The target is a protein from Eubacteriales bacteria that contains a cyanophage Pam3 baseplate plug gp18 domain, and the sequence here may be just one domain of it. The site spans its N-terminal strand, neighboring strands rich in leucine and arginine, and nearby loops. The binder is a nanobody, with residues numbered sequentially along the chain.

Target sequence: MTGYLLPVTGETWQVMTLDLSIGGEPFHAQAELRYLPAADQWFFSLWDHAAGELLVNMIPLICSRGEMNDLLRPFRHLRNGKGAGSLLCLRGTEEPSTRDPAGENLAEFRLLFLDEIPDEN

Starting nanobody: QVQLQESGGGLVQAGGSLRLTCALSERISSSFLLGWFRQPPGKEREFVASLIVESGITHYTDSVKGRFTISRDNAENTLYLQMNSLKTEDTAVYYCAALARVPGSGYNLEFYWGQGTQVTVSS

Every structure here is a computer model, and every effect on binding is predicted from those models rather than measured. Each trial makes one or more swaps in the reference, the best design so far.

## Trial 1: Position 55

Q: The binder's Ser55, in CDR2, rests against the target's Gly92 and Thr93. Does swapping serine 55 to asparagine improve predicted recognition?

A: No, predicted recognition worsens sharply, and no reliable binding pose emerges. The longer amide may not fit so close to the target's loop.

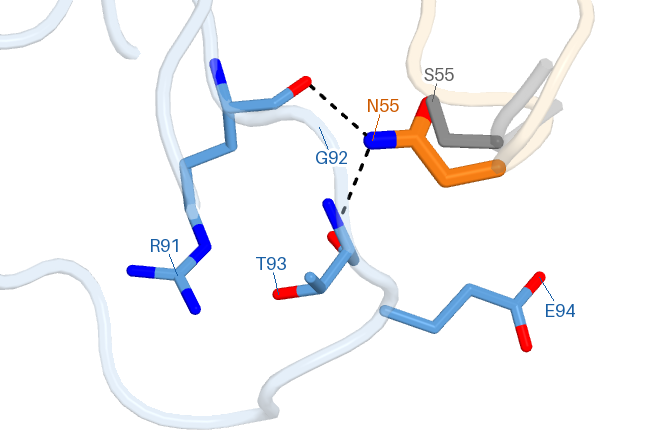
Serine 55 to asparagine beside the target's Gly92 and Thr93, with the old side chain gray, the new one orange and target residues blue. Only one of the repeated predictions is pictured each time, with dashes for its possible hydrogen bonds; a bond that most other predictions lack is treated as absent in the text.

## Trial 2: Position 50

Q: The binder's Ser50, also in CDR2, only grazes the target's Met68. Could serine 50 to leucine cost some predicted grip?

A: Yes, the modelled grip loosens greatly, leaving no dependable pose. Leucine suits methionine chemically, but may need more room than this spot offers.

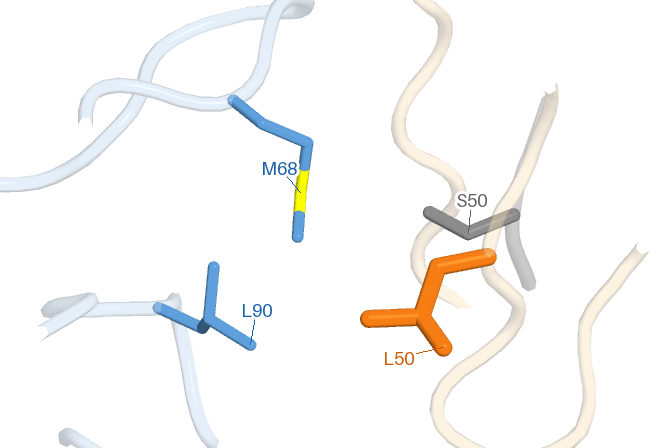
Serine 50 to leucine, with the target's Met68 and Leu90.

## Trial 3: Position 57

Q: The binder's Ile57, in CDR2, lies against the target's Arg91 and Glu94. How does isoleucine 57 to tyrosine rate?

A: Beneficial, by prediction, and it joins the reference. Tyr57 packs against the target's Arg91 and hydrogen bonds to it, while the binder's Ser55 gains a hydrogen bond to that arginine's backbone. A flat ring with a polar tip probably suits arginine better than a purely oily side chain does.

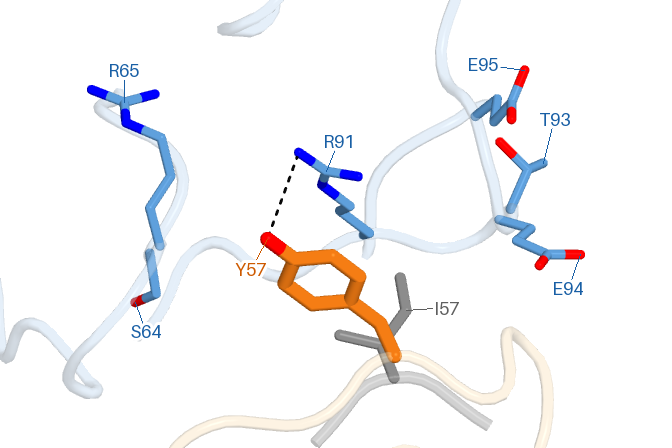
Isoleucine 57 to tyrosine, with the target's Arg91, Thr93 and Glu94.

## Trial 4: Position 55

Q: The binder's Ser55 now bonds to the backbone of the target's Arg91 and touches Thr93. May I ask whether serine 55 to asparagine is bad news in this setting?

A: Yes, it's very bad news for predicted binding, with no convincing pose. Asparagine can donate hydrogen bonds too, but probably reaches too far to replace this one.

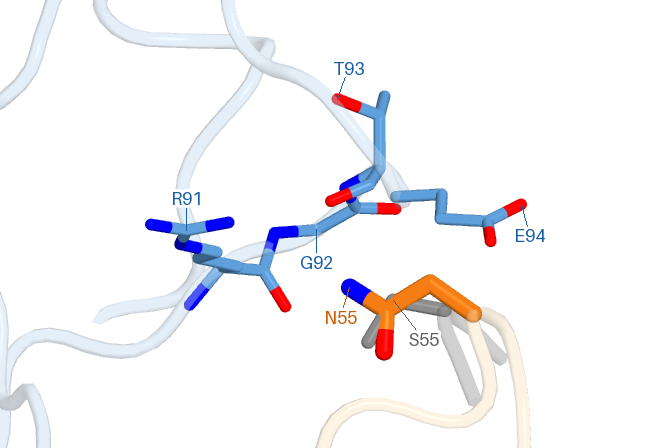
Serine 55 to asparagine, laid onto the earlier design's pose near the target's Arg91 and Thr93.

## Trial 5: Position 50

Q: The binder's Ser50 still just brushes the target's Met68. True or false: serine 50 to lysine would boost predicted affinity.

A: False; predicted affinity drops steeply, and the model cannot place the binder with confidence. A long, charged side chain is likely a poor neighbor for methionine.

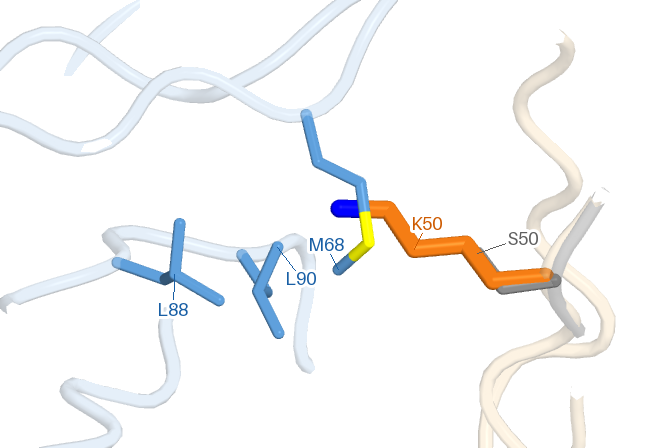
Serine 50 to lysine, laid onto the earlier design's pose near the target's Met68, Leu88 and Leu90.

## Trial 6: Position 32

Q: The binder's Phe32, in CDR1, nestles among the target's Leu5, Leu90, Arg110 and Leu112. Does phenylalanine 32 to valine improve modelled recognition?

A: No, modelled recognition is far worse, and no trustworthy pose appears. Valine is hydrophobic but probably too short to cover this patch.

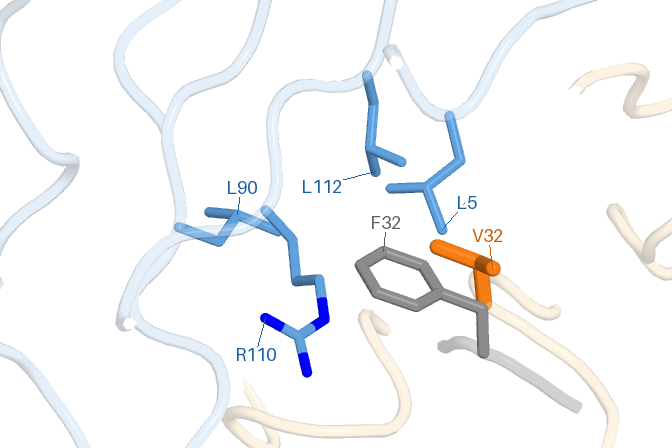
Phenylalanine 32 to valine, with the target's Leu5, Leu90, Arg110 and Leu112.

## Trial 7: Positions 32, 109 and 111

Q: The binder's Phe32 covers that leucine patch. In CDR3, Leu109 touches the target's Gly3 and Leu5 and Phe111 touches Met1, with backbone hydrogen bonds to Gly3 and Met1 respectively. Could phenylalanine 32 to leucine, leucine 109 to glutamate and phenylalanine 111 to methionine together cost some predicted grip?

A: Yes, the predicted grip loosens badly, and the pose becomes uncertain. Losing the ring at 32 or putting a charge beside the target's Leu5 could be responsible, but these swaps cannot be judged separately.

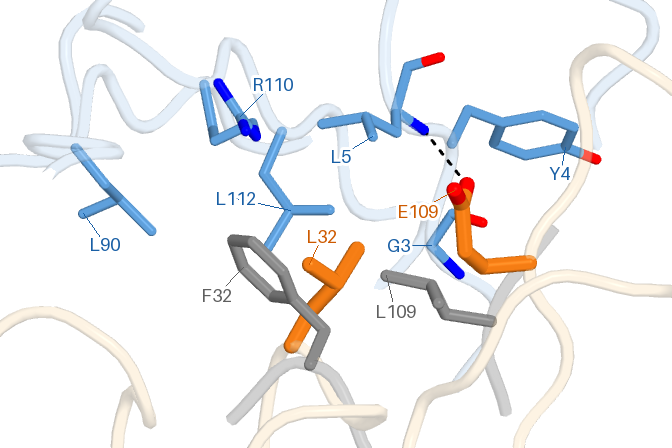
Leucine 109 to glutamate and phenylalanine 32 to leucine, with the target's Gly3, Leu5, Leu90 and Leu112.

## Trial 8: Position 109

Q: The binder's Leu109 pairs its backbone with the target's Gly3 and packs against Gly3 and Leu5. How does leucine 109 to phenylalanine rate?

A: Very harmful, the model suggests, and it finds no secure pose. Hydrophobicity alone seems insufficient, as a rigid ring may push the paired backbones apart.

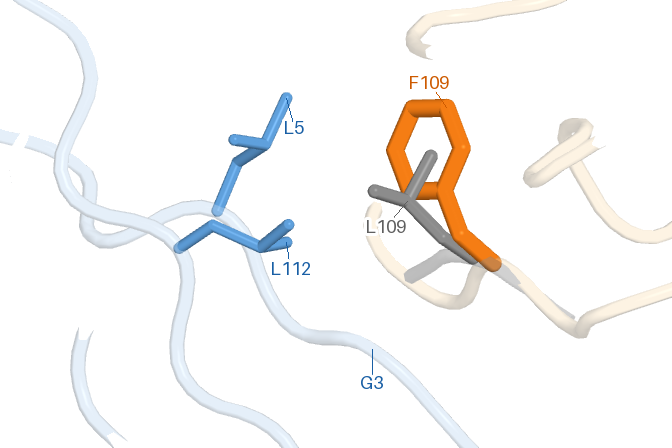
Leucine 109 to phenylalanine, with the target's Gly3, Leu5 and Leu112.

## Trial 9: Position 101

Q: The binder's Arg101, in CDR3, has no lasting contact with the target. May I ask whether arginine 101 to proline is bad news?

A: Yes, it's very bad news for computed binding, with no reliable pose. The contacts don't explain this, though proline restricts the backbone and could reshape CDR3.

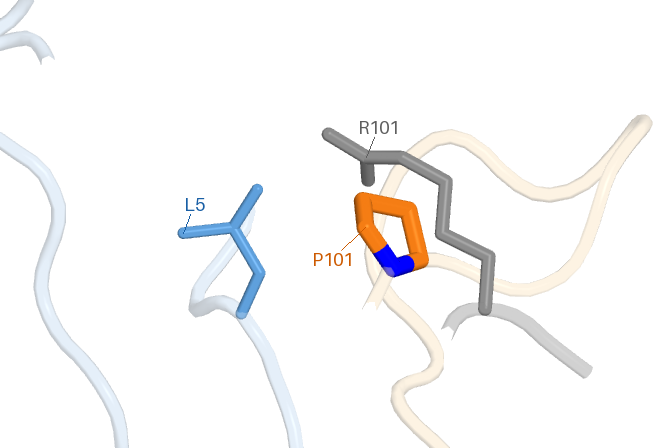
Arginine 101 to proline, with the target's Leu5.

## Trial 10: Position 55

Q: The binder's Ser55 sits by the target's Thr93 and bonds to the Arg91 backbone. True or false: serine 55 to aspartate would raise expected affinity.

A: False; expected affinity falls a long way, and no pose is convincing. Aspartate normally cannot donate a side-chain hydrogen bond and, like asparagine, may simply be too large here.

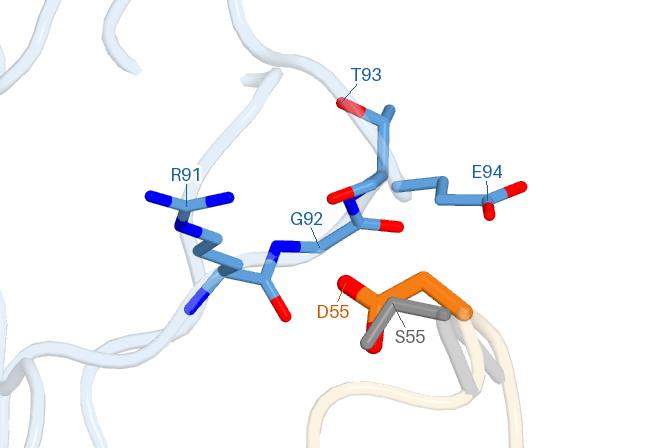
Serine 55 to aspartate, laid onto the earlier design's pose near the target's Arg91, Thr93 and Glu94.

## Trial 11: Position 99

Q: The binder's Leu99, in CDR3, leans on the target's Leu112. Does leucine 99 to serine improve predicted recognition?

A: No, predicted recognition deteriorates greatly, without a dependable pose. Small, polar serine probably leaves a gap where the leucines meet.

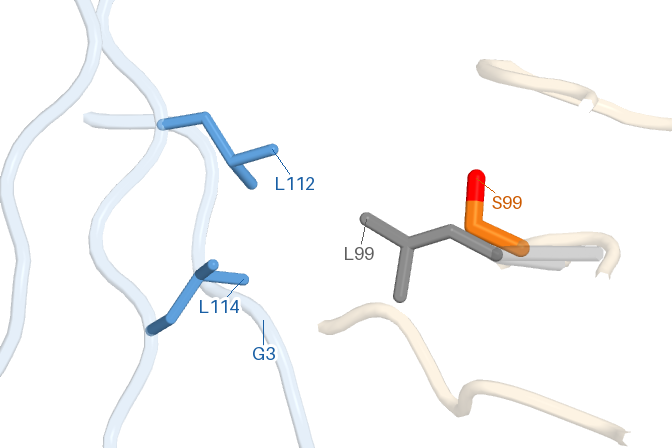
Leucine 99 to serine, with the target's Gly3, Leu112 and Leu114.

## Trial 12: Position 50

Q: The binder's Ser50 makes only glancing contact with the target's Met68. Could serine 50 to asparagine cost some modelled grip?

A: Yes, the modelled grip is much looser, and the binder's placement is uncertain. Like leucine and lysine, asparagine extends farther than serine, which suggests that space is limited.

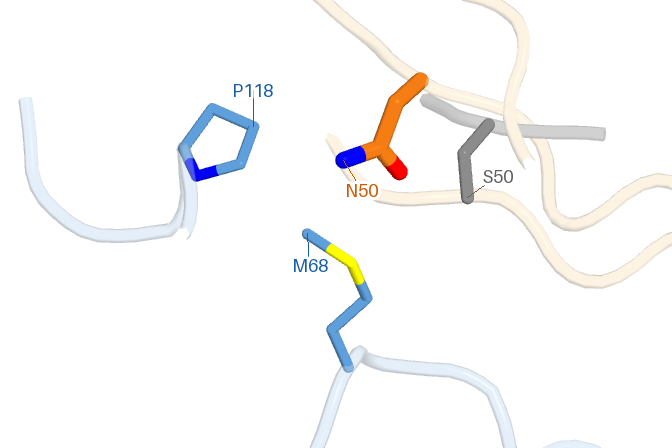
Serine 50 to asparagine, with the target's Met68 and Pro118.

## Trial 13: Position 107

Q: The binder's Tyr107, in CDR3, pairs its backbone with the target's Leu5 and touches Leu5 and Pro7. How does tyrosine 107 to asparagine rate?

A: Beneficial in the prediction, so it is carried forward. Asn107 keeps the backbone bond and packs against the target's Tyr4 and Leu5, giving up Pro7. The ring appears dispensable, and a smaller side chain may sit more easily along this strand.

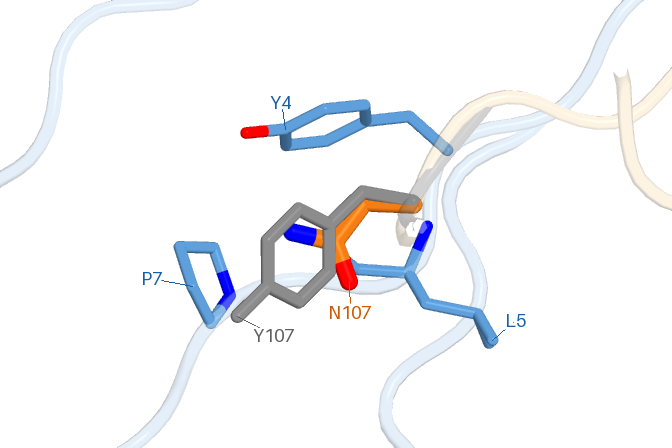
Tyrosine 107 to asparagine, with the target's Tyr4, Leu5 and Pro7.

## Trial 14: Positions 50, 108 and 111

Q: The binder's Ser50 skims the target's Met68, Asn108 touches Tyr4, and Phe111 rests on Met1 with a backbone hydrogen bond. May I ask whether combining serine 50 to valine, asparagine 108 to isoleucine and phenylalanine 111 to leucine is bad news?

A: No, it's good news for predicted binding, and all three swaps enter the reference. Val50 packs against the target's Met68, Ile108 lies on Tyr4, and Leu111 keeps the Met1 contacts. The binder's Thr61 and Glu110 gain hydrogen bonds to the target's Glu67 and Thr2 respectively, while Asn107 loses touch with Tyr4.

Compact valine may fit where longer side chains do not, and isoleucine offers the target's tyrosine an oily partner. Still, no single swap can claim the gain.

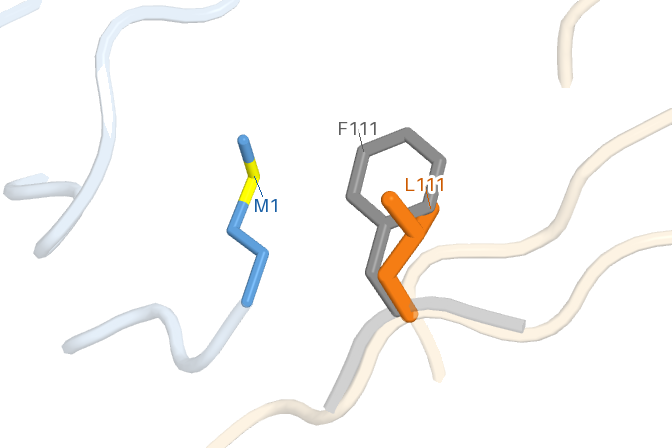
Phenylalanine 111 to leucine, with the target's Met1.

## Trial 15: Position 32

Q: In the updated reference, the binder's Phe32 still meets the target's Leu5, Leu90, Arg110 and Leu112. True or false: phenylalanine 32 to valine would now boost predicted affinity.

A: False; predicted affinity plunges. This time there is a pose to inspect, and Val32 reaches only the target's Leu5. The binder's Leu33 and Ile52 pick up the target's Met68, but Phe47 loses it, and Ser55 loses its bond to the target's Arg91. Without the ring, the interface seems to settle into a poorer fit.

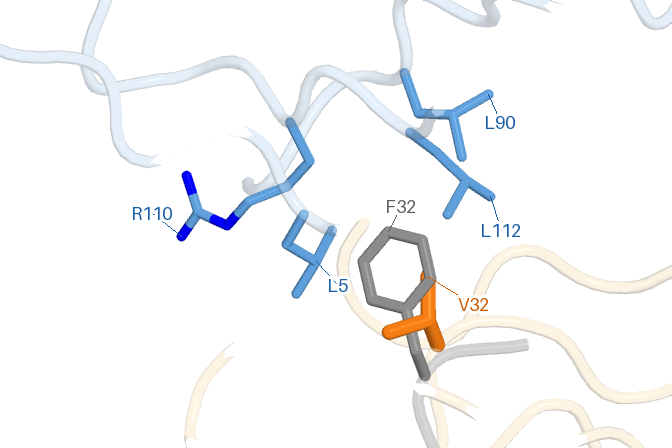
Phenylalanine 32 to valine, with the target's Leu5, Leu90, Arg110 and Leu112.

## Trial 16: Position 52

Q: The binder's Ile52, in CDR2, sits against the target's Leu90. Does isoleucine 52 to tyrosine improve computed recognition?

A: No, computed recognition is much worse. Tyr52 reaches the target's Met68 as well as Leu90, and the binder's Glu54 and Tyr57 pick up the target's Gly92 and Gly66. However, the binder's Phe47 leaves Met68, and Ser55 loses its Arg91 bond and Gly92 contact. The ring likely makes room by displacing useful interactions.

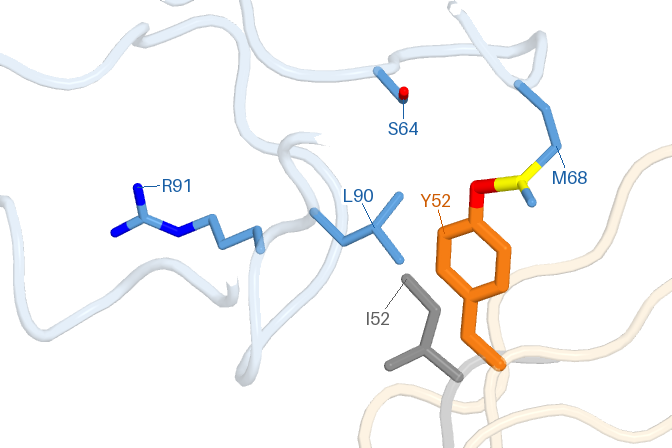
Isoleucine 52 to tyrosine, with the target's Met68, Leu90 and Arg91.

## Trial 17: Positions 59, 107 and 109

Q: The binder's His59, in CDR2, touches the target's Ser64, Arg65 and Met68 and bonds to the backbone of Arg65 and Gly66. The binder's Asn107 and Leu109 pair with the target's Leu5 and Gly3. Could histidine 59 to aspartate, asparagine 107 to tyrosine and leucine 109 to asparagine together cost some predicted grip?

A: Yes, the predicted grip weakens severely, with no credible pose. The set undoes the earlier gain at 107, and may also sacrifice histidine's hydrogen bonds and leucine's packing. Each swap's share is unknown.

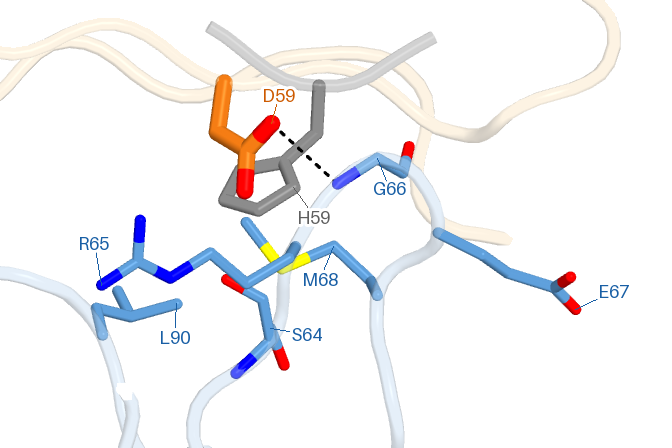
Histidine 59 to aspartate, with the target's Ser64, Arg65, Gly66 and Met68.

## Trial 18: Position 107

Q: The binder's Asn107 lies against the target's Leu5, bonded backbone to backbone. How does asparagine 107 to glycine rate?

A: Very harmful, by prediction, and no firm pose results. Although asparagine beats tyrosine here, glycine has no side chain to pack and may leave the backbone too flexible to pair well.

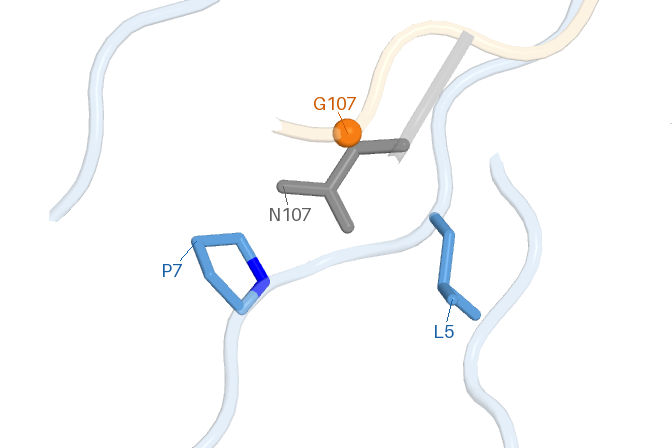
Asparagine 107 to glycine, with the target's Leu5 and Pro7.

## What the target wants

The best design is the one from trial 14, carrying Val50, Tyr57, Asn107, Ile108 and Leu111. It is predicted to bind far better than the starting nanobody, with a confidently modelled interface.

Final nanobody: QVQLQESGGGLVQAGGSLRLTCALSERISSSFLLGWFRQPPGKEREFVAVLIVESGYTHYTDSVKGRFTISRDNAENTLYLQMNSLKTEDTAVYYCAALARVPGSGNILELYWGQGTQVTVSS

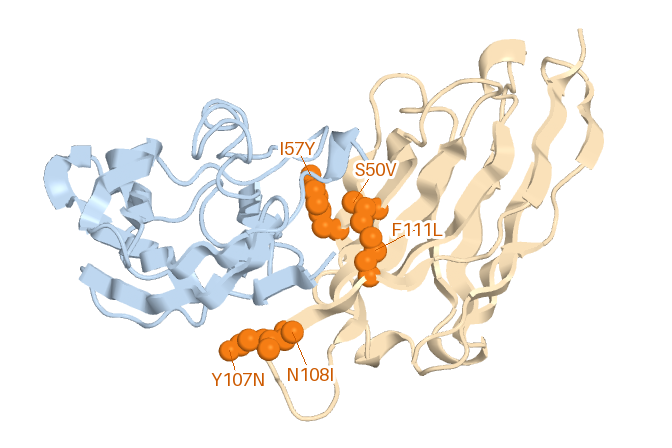
The final complex, with the target pale blue, the binder pale orange and the side chains that differ from the start as orange spheres.

The predictions favor a CDR3 that runs along the target's N-terminus, with binder positions 107, 109 and 111 bonded to the backbone of Leu5, Gly3 and Met1. Asparagine is preferred at 107 and leucine at 109. Beside this pairing, the target's leucine patch favors hydrophobic cover from the binder's Phe32, Ile52 and Leu99.

Around the target's Arg91, the models prefer a small hydrogen-bonding serine at binder position 55 and tyrosine at 57. The best design also keeps His59 against the target's Arg65 loop and a salt bridge from Glu54 to the target's Arg110, though neither is tested alone. Likewise, the binder's Val50, Ile108 and Leu111 are supported only as a group.

The predictions argue against long side chains at binder position 50, larger ones at 55, and aromatic rings at 52 or 109. They also disfavor shrinking 32 or 99, and putting proline at 101 or glycine at 107.